User: The target is a PqqD family protein from Chloroflexota, and the binder is an antibody Fv.

Target: MAEKRAAKRPYPAPGYHVEELDGEILLFNMSSQKILHTNQTGALVWKLCNGERTAEEIARLLQAAYPDAAAQIGAEVPLILDSFAAEGALAWR

Starting Fv: VH: QVQLVQSGAEVKKPGASVKVSCKASGYNVTLSSIHWVRQAPGQGLEWMGETEFYNGRTTYNEKFKGKATMTRDTSTSTAYMELSSLRSEDTAVYYCTILRLFIDALAYWGQGTLVTVSS VL: DIVMTQTPLSLSVTPGQPASISCRSSQSLYSSIMGYYLEWYLQKPGQSPKLLIYKASNRASGVPDRFSGSGSGTDFTLKISRVEAEDVGVYYCFQSFKRLGTFGQGTKLEIK

Folding the sequences together gives this model.
């Protein structure tokens, strides 16, 4: 799993945008009308998924910015990316 | 070591206002939020609102709209909460707390500021 | 608004015995992206609240393993496997699903 994605870089699936409505942070797709609930952390991870960074590079960037959360970042970033991908919000290249 | 240091206790007359400060250190709050929580004497915790630090965007509990004004100063990493038109029922301890990104919970709390409103 | 209901509102426990606190939300706190937006806090006498459990079941750093959280959907439980004297205080659940967060009423735990 991790080795299979070692060189791949997540990027947004077409049509998804981050929106905030009534205090909820959402990923919304106008074409499919799909709505995914997230939060400040999920939105931050999403914005780093621009096709230029591997999952490990994303985690290392965030660990450098938030060193006291390094263990949580290492555990959570791959899970968040997999969850977005499972919902069809991310692809890999 | 993360610290939230709040301004000291205040005694006010009804009708006055009060501004409580909360200075953060040891945590990069830029992409996170500062939350305010009230606790009246002998009562439970009551969430009042949050301010996103980098943009100043605030979401208020409806109960406190028009009563509380929450702001921040990015240059000093300090959040502020002002209560206007004070009444005796505003007597409470007011806490500031930081949302810790990635665990997504209120992990760091200030020491609390007692505001007493007495006639 | 999401309403959080705790039961019981108080309990008195002999040291060494288990304790269990329930929290029910008026709507689901689940995100397929982020998991459960349910937290537990302890406020010991004279102290600020402290985080115990985040995302329904994860212990915060430094929290003893006698504390555990569980639940799903709208029903959540905090358990203390063996209550100790230092566990005295008021326990709160909190939802962060919406940015308009909500505490439960609190559960006061006392030692008999």
């Amino acid at each position: 799993m991790a080795e299979k994605r070692a060189a791949k870089r997540p990027y947004p699936a077409p049509g998804y945008h981050v929106e905030e409505l009534d205090g909820e942070i959402l990923l919304f797709n106008m074409s499919s009308q799909k709505i995914l609930h997230t939060n400040q952390t999920g939105a931050l991870v999403w914005k780093l998924c621009n096709g230029e960074r591997t999952a490990e590079e994303i985690a290392r960037l965030l660990q450098a910015a938030y060193p006291d959360a390094a263990a949580q970042i290492g555990a959570e970033v791959p899970l968040i990316l997999d969850s977005f991908a499972a919902e069809g919000a991310l692809a890999w290249r | 070591q993360v610290q939230l240091v709040q301004s000291g206790a205040e005694v006010k007359k009804p009708g006055a206002s009060v501004k409580v400060s909360c200075k953060a250190s040891g945590y990069n709050v830029t992409l996170s939020s500062i939350h305010w929580v009230r606790q009246a004497p002998g009562q439970g915790l009551e969430w009042m609102g949050e301010t996103e630090f980098y943009n100043g965007r605030t979401t208020y509990n409806e109960k406190f709209k028009g009563k509380a004004t929450m702001t921040r100063d990015t240059s000093t990493s300090t959040a502020y909460m002002e209560l206007s038109s004070l009444r005796s029922e505003d007597t409470a301890v007011y806490y500031c707390t930081i949302l810790r990104l990635f665990i997504d919970a209120l992990a760091y709390w200030g020491q609390g500021t007692l505001v007493t409103v007495s006639s | 608004d999401i309403v959080m209901t705790q039961t019981p509102l108080s309990l008195s426990v002999t040291p060494g015995q288990p304790a269990s606190i329930s929290c029910r939300s008026s709507q689901s706190l689940y995100s397929s992206i982020m998991g459960y937006y349910l937290e537990w806090y302890l406020q010991k006498p004279g102290q600020s609240p402290k985080l115990l459990i985040y995302k329904a079941s994860n212990r915060a750093s430094g929290v003893p393993d006698r504390f555990s959280g569980s639940g799903s959907g709208t029903d959540f439980t905090l358990k203390i496997s063996r209550v100790e004297a230092e566990d005295v205080g008021v326990y709160y659940c909190f939802q962060s699903f919406k940015r308009l967060g909500t505490f439960g009423q609190g559960t006061k735990l006392e030692i008999k």

What is the site like?

Model: It spans helices, strands and loops, combining a hydrophobic patch around Leu44, Val45, Leu62 and Ile73, a polar stretch from His37 to Thr41, and several acidic residues. Target residues have no prefix, while H: and L: mark the binder's heavy and light chains, each numbered sequentially.

All structures and outcomes here are computed, not measured. Each round starts from the best design so far, the parent.

User: What does L:Lys55Arg + L:Phe97Leu do?

Model: L:Lys55 forms a salt bridge with Glu76, and L:Phe97 rests against His37, hydrogen-bonding to it through its backbone. The variant is a poorer predicted binder. Arginine keeps the bridge, but leucine only grazes His37, suggesting that an aromatic ring suits this histidine better.

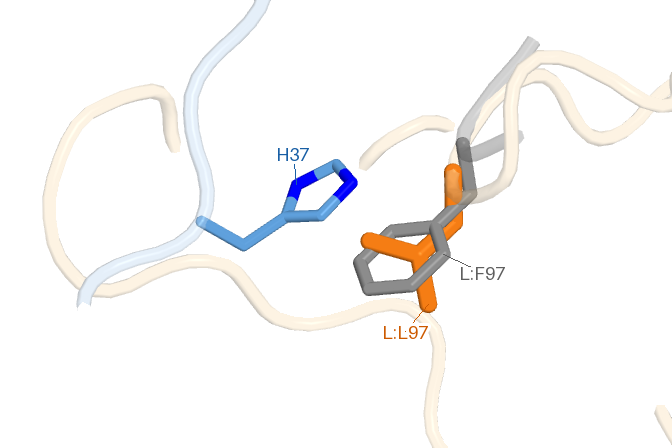
L:Phe97Leu beside His37, with the old side chain gray, the new one orange and the target blue. These views use one predicted model apiece and draw its polar contacts as dashes; the text counts only contacts that most of the models share.

User: And H:Arg100Tyr + H:Asp104Gln?

Model: In CDR-H3, H:Arg100 hydrogen-bonds to the Asp68 backbone, and H:Asp104 to Asn39 and Thr41. This pair makes a far poorer predicted binder. Tyrosine preserves the backbone bond, while glutamine bonds only to Thr41, and H:Ile103 leaves Gln72. Losing the Asn39 bond may matter, though both substitutions also remove a charge.

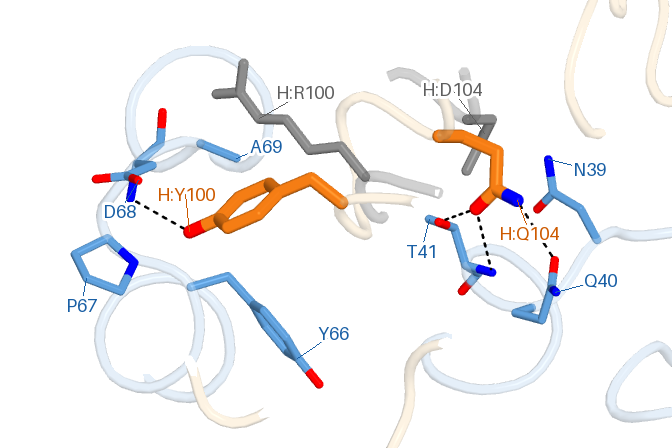
H:Arg100Tyr + H:Asp104Gln with Asn39, Thr41, Asp68 and Ala69.

User: What about H:Asp104Ala + L:Phe97Val?

Model: The aspartate holds Asn39 and Thr41, and the phenylalanine covers His37. The result is a much poorer predicted binder, with no reliable placement on the target. Both side chains shrink, plausibly weakening two holds on the polar stretch at once.

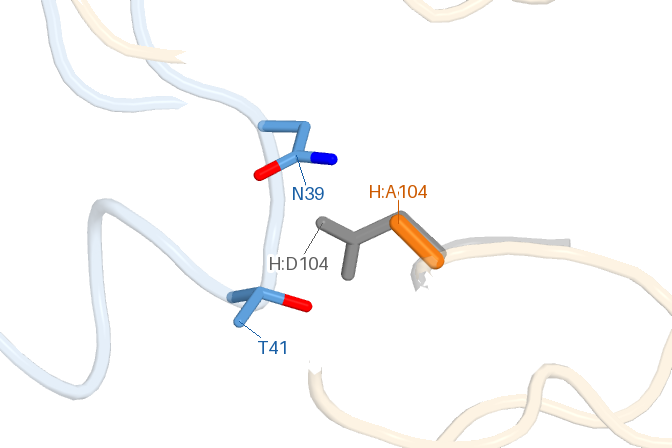
H:Asp104Ala with Asn39 and Thr41.

User: How does H:Phe102Tyr + H:Asp104Glu fare?

Model: H:Phe102 sits in the hydrophobic patch, its backbone bonded to Thr41, which H:Asp104 also engages. Conservative as the substitutions look, they give a far poorer predicted binder whose pose is uncertain. Burying a hydroxyl may be costly, and the longer acid may fit less well.

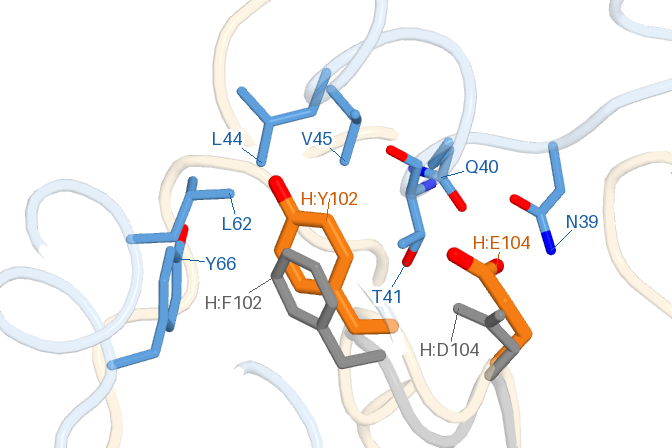
H:Phe102Tyr + H:Asp104Glu laid onto the parent's pose, with Asn39, Thr41, Leu44, Val45 and Leu62.

User: And H:Phe102Leu + L:Tyr37Asn?

Model: H:Phe102 fills the patch, while L:Tyr37 touches Asn39 and hydrogen-bonds to His37 and the Thr38 backbone. This is a poorer predicted binder. Leucine reaches Thr41, Gln72 and Ile73 but misses Leu44, Val45 and Leu62, and asparagine just brushes Asn39. Reduced nonpolar packing at either position could be responsible.

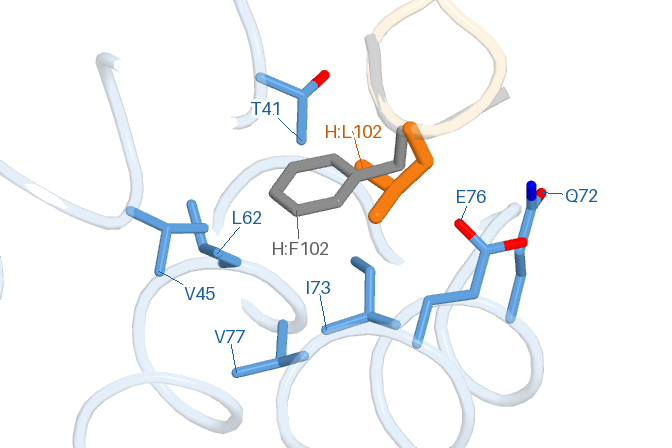
H:Phe102Leu among Thr41, Val45, Leu62, Gln72 and Ile73.

User: What happens with H:Ser33Gln + H:Arg57Asn?

Model: H:Ser33 hydrogen-bonds to Gln40, and H:Arg57 pairs with Glu20. The round yields a poorer predicted binder. Neither replacement keeps a steady contact, and L:Tyr37 loses its hydrogen bonds. Removing a positive charge beside an acidic strand probably contributes.

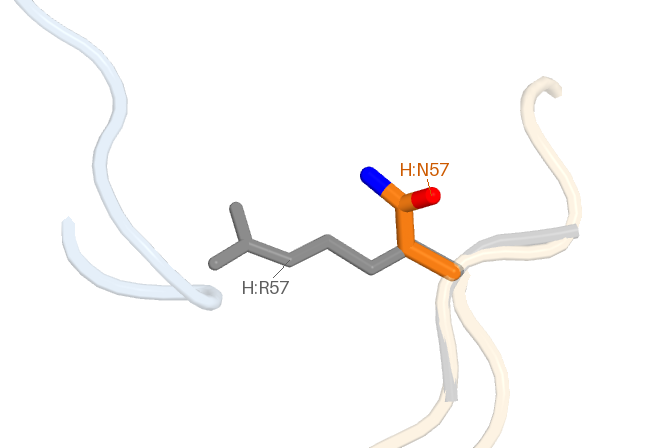
H:Arg57Asn, with the parent laid onto the variant's pose.

User: How about H:Val29Phe + L:Tyr36Asn?

Model: These CDR-H1 and CDR-L1 residues have no lasting contact with the target. The variant is a better predicted binder and becomes the parent. The new residues make no steady contact either, but H:Leu31 gains packing with Tyr66, H:Arg100 with Ala69 and L:Phe97 with Glu24, while H:Ser33 loses its Gln40 bond. The loops may settle differently; the contacts offer no direct explanation.

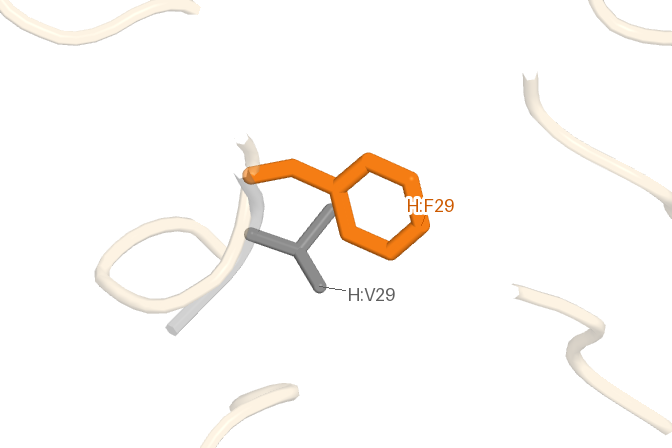
H:Val29Phe, with no target residue near enough to draw.

User: What does L:Ser31Phe + L:Ser32Val do?

Model: L:Ser31 hydrogen-bonds to the His37 backbone, and L:Ser32 to Glu87. Replacing both gives a far poorer predicted binder. Valine still touches Glu87, but phenylalanine scarcely meets His37, and H:Arg57 loses its Glu20 bridge. A bulky ring probably cannot replace a small hydroxyl so close to the target's backbone.

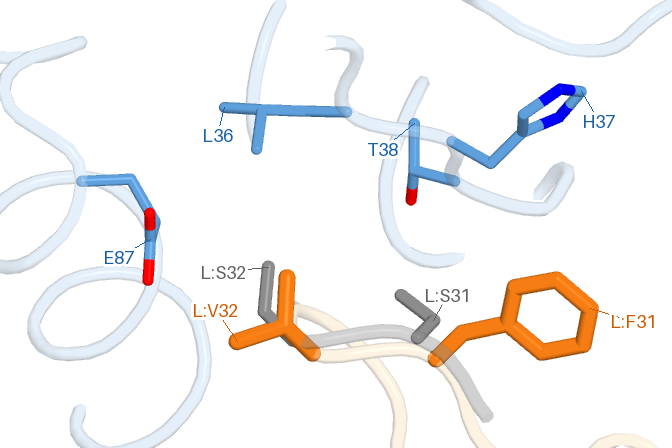
L:Ser31Phe + L:Ser32Val with Leu36, His37, Thr38 and Glu87.

User: And H:Asn28Glu + L:Ser32His + L:Tyr37Leu?

Model: All three old residues make hydrogen bonds: H:Asn28 to the Ala65 backbone, L:Ser32 to Glu87, and L:Tyr37 to His37 and Thr38. A better predicted binder results, and it is the new parent. Glutamate has no steady partner, histidine lies against Glu87 and leucine against Asn39, while the H:Leu31 backbone gains a bond to Tyr66. The old bonds appear dispensable in this combination, but the source of the gain is unclear.

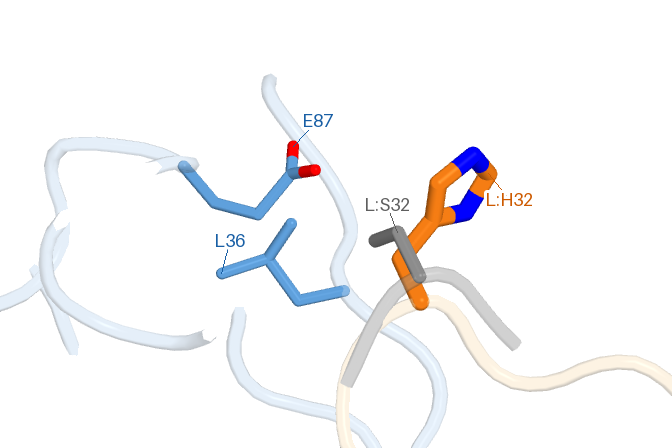
L:Ser32His with Leu36 and Glu87.

User: What about H:Asp104Ala + L:Ile33Leu?

Model: H:Asp104 still bonds to Asn39 and Thr41, and L:Ile33 nestles against Thr38, Ser83 and Phe84. The variant is a far poorer predicted binder. Leucine keeps the same neighbours, whereas alanine loses both bonds, making the missing carboxylate the likelier cause.

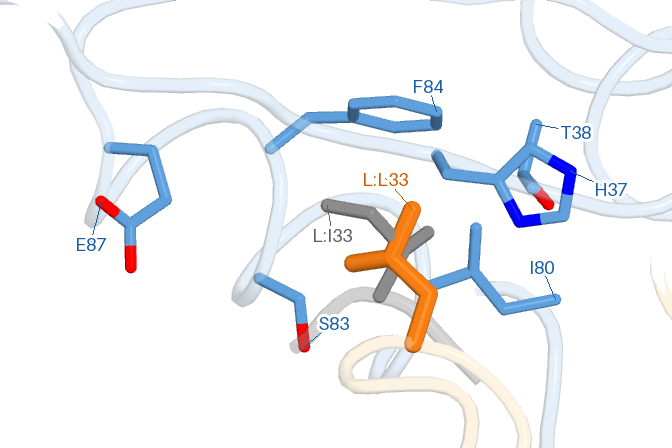
L:Ile33Leu with Thr38, Ser83 and Phe84.

User: And H:Leu31Phe + H:Asp104Glu?

Model: H:Leu31 leans on Tyr66 and bonds to it through its backbone; H:Asp104 holds Asn39 and Thr41. This round gives a poorer predicted binder. Phenylalanine adds a backbone bond to Gln40 but gives up the Tyr66 packing. Glutamate keeps both partners, yet H:Phe102 loses its bond to Thr41, perhaps because the longer acid shifts CDR-H3.

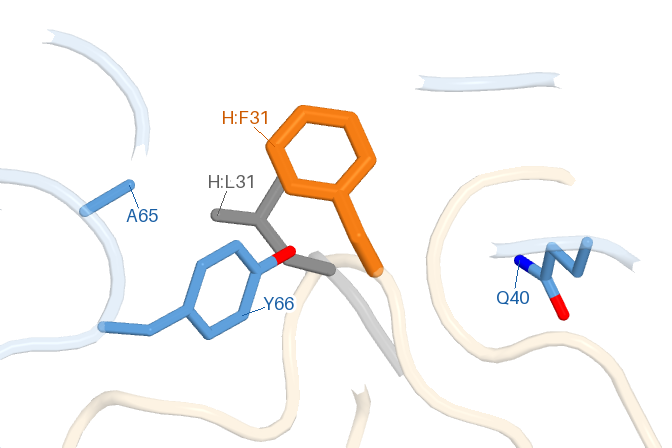
H:Leu31Phe with Gln40, Ala65 and Tyr66.

User: How does H:Asp104Ala + L:Ile33Leu + L:Met34Phe fare?

Model: H:Asp104 and L:Met34 both meet Asn39 and Thr41. The methionine also reaches Thr38 and Ile80, beside L:Ile33 on Ser83 and Phe84. The trio makes a much poorer predicted binder, with no trustworthy pose. Alanine cannot supply the aspartate's bonds, and a rigid ring may fit badly where methionine can bend.

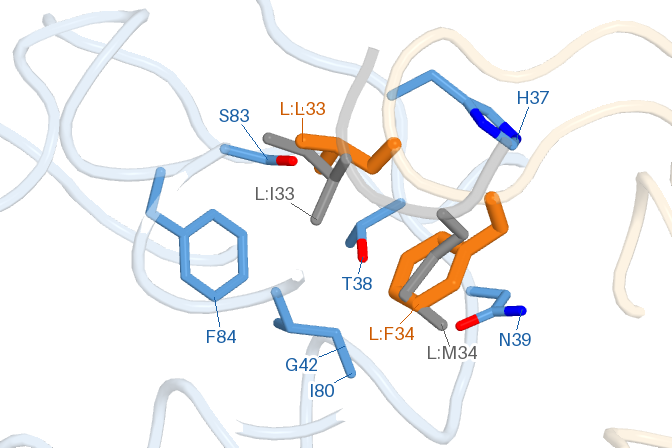
L:Ile33Leu + L:Met34Phe with Thr38, Asn39, Ile80, Ser83 and Phe84.

User: What happens with L:Tyr54Arg + L:Gly101Ser?

Model: The framework residue L:Tyr54 only skims Gln72, and L:Gly101 in CDR-L3 has no steady contact. This is a better predicted binder and takes over as parent. Arginine forms a salt bridge with Glu76, which also gains a hydrogen bond from L:Asn58. Serine makes no steady contact, so charge pairing is the likelier explanation, although neither substitution is tested alone.

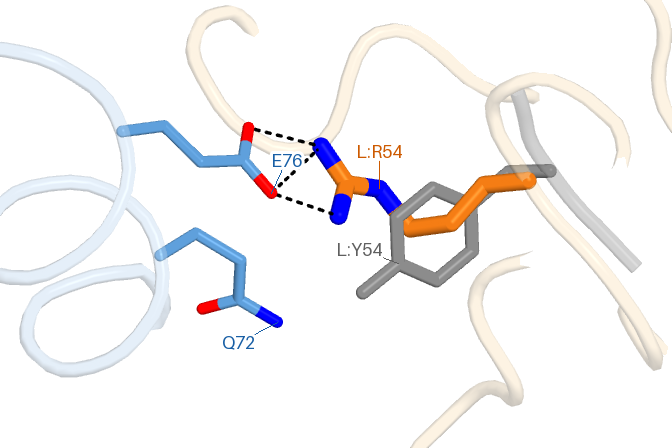
L:Tyr54Arg with Gln72 and Glu76.

User: And H:Leu101Arg + L:Ser31Ala?

Model: H:Leu101 lies against Gln40 and Tyr66, and L:Ser31 now bonds to both the backbone and side chain of His37. The pair produces a poorer predicted binder. Arginine keeps its neighbours and adds a Gln40 bond, but alanine merely touches His37 and Thr38. L:Phe97 also loses its His37 bond, though L:His32 gains one. The missing hydroxyl may outweigh the additions.

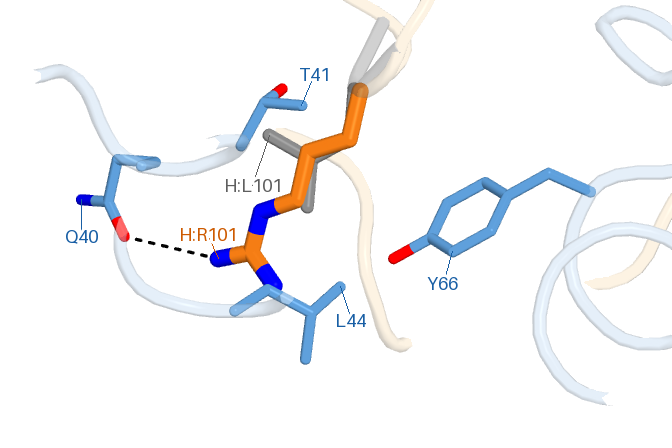
H:Leu101Arg with Gln40, Thr41, Leu44 and Tyr66.

User: What about L:Ser31Glu + L:Met34Phe?

Model: The serine grips His37, and the methionine spans Thr38, Asn39, Thr41 and Ile80. The outcome is a far poorer predicted binder. Glutamate hardly reaches His37, phenylalanine retains only Asn39 and Ile80, and L:His32 loses its bonds to the His37 backbone. The larger side chains probably pry CDR-L1 from this strand.

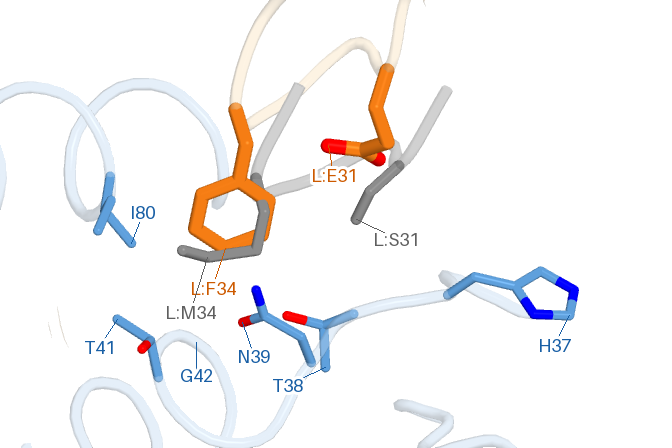
L:Ser31Glu + L:Met34Phe with His37, Thr38, Asn39, Thr41 and Ile80.

User: And H:Phe102Arg + L:Lys98Asn?

Model: H:Phe102 occupies the hydrophobic patch, also reaching Tyr66 and Val77, while L:Lys98 forms salt bridges with Asp22 and Glu24. This variant is a far poorer predicted binder and cannot be placed with confidence. Putting a charge among nonpolar residues and removing the bridges could each be costly.

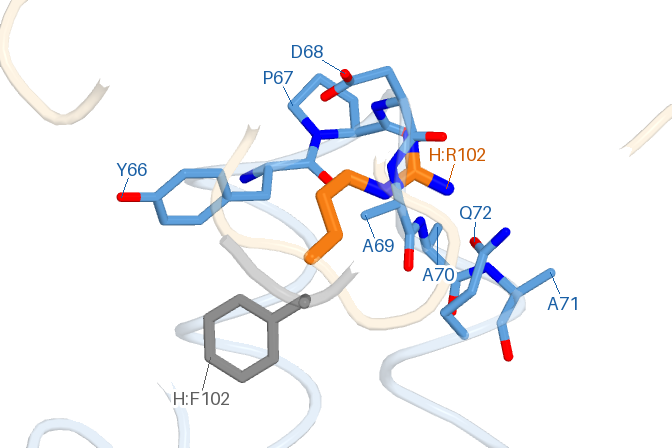
H:Phe102Arg laid onto the parent's pose, with Tyr66, Asp68, Ala69 and Gln72.

User: Which design comes out best, and what does this target want?

Model: The best carries H:Asn28Glu + H:Val29Phe + L:Ser32His + L:Tyr36Asn + L:Tyr37Leu + L:Tyr54Arg + L:Gly101Ser. It is a far better predicted binder than the start, with a confidently modelled interface.

Final Fv: VH: QVQLVQSGAEVKKPGASVKVSCKASGYEFTLSSIHWVRQAPGQGLEWMGETEFYNGRTTYNEKFKGKATMTRDTSTSTAYMELSSLRSEDTAVYYCTILRLFIDALAYWGQGTLVTVSS VL: DIVMTQTPLSLSVTPGQPASISCRSSQSLYSHIMGNLLEWYLQKPGQSPKLLIRKASNRASGVPDRFSGSGSGTDFTLKISRVEAEDVGVYYCFQSFKRLSTFGQGTKLEIK

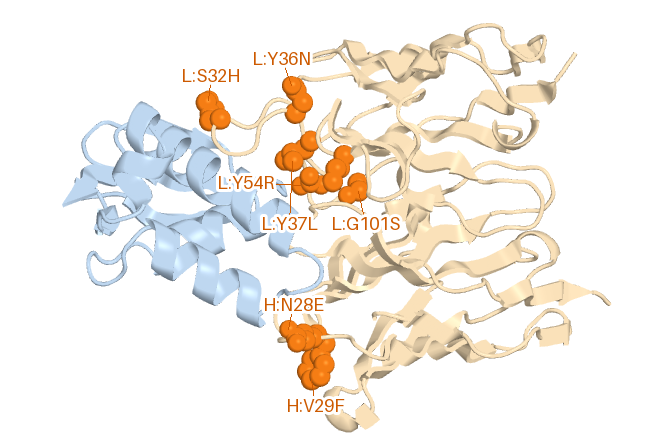
The final complex, with the target pale blue, the binder pale orange and side chains that differ from the start as orange spheres.

Because substitutions always come in groups, preferences at single positions are inferences. The predictions favor a nonpolar aromatic ring at H:Phe102 for the hydrophobic patch and a short acid at H:Asp104 for Asn39 and Thr41. Around His37, they favor the small hydroxyl of L:Ser31 and the ring of L:Phe97, with aliphatic L:Ile33 and flexible L:Met34 against the neighbouring helix. Positive charges suit the acidic residues: H:Arg57 and L:Arg99 for Glu20, L:Lys98 for Asp22 and Glu24, H:Arg100 for Asp68, and L:Arg54 and L:Lys55 for Glu76.

The predictions argue against replacing H:Phe102 or H:Asp104, adding bulk at L:Ser31 or L:Met34, or removing those positive charges. The predicted gains come from keeping that core and changing residues around it.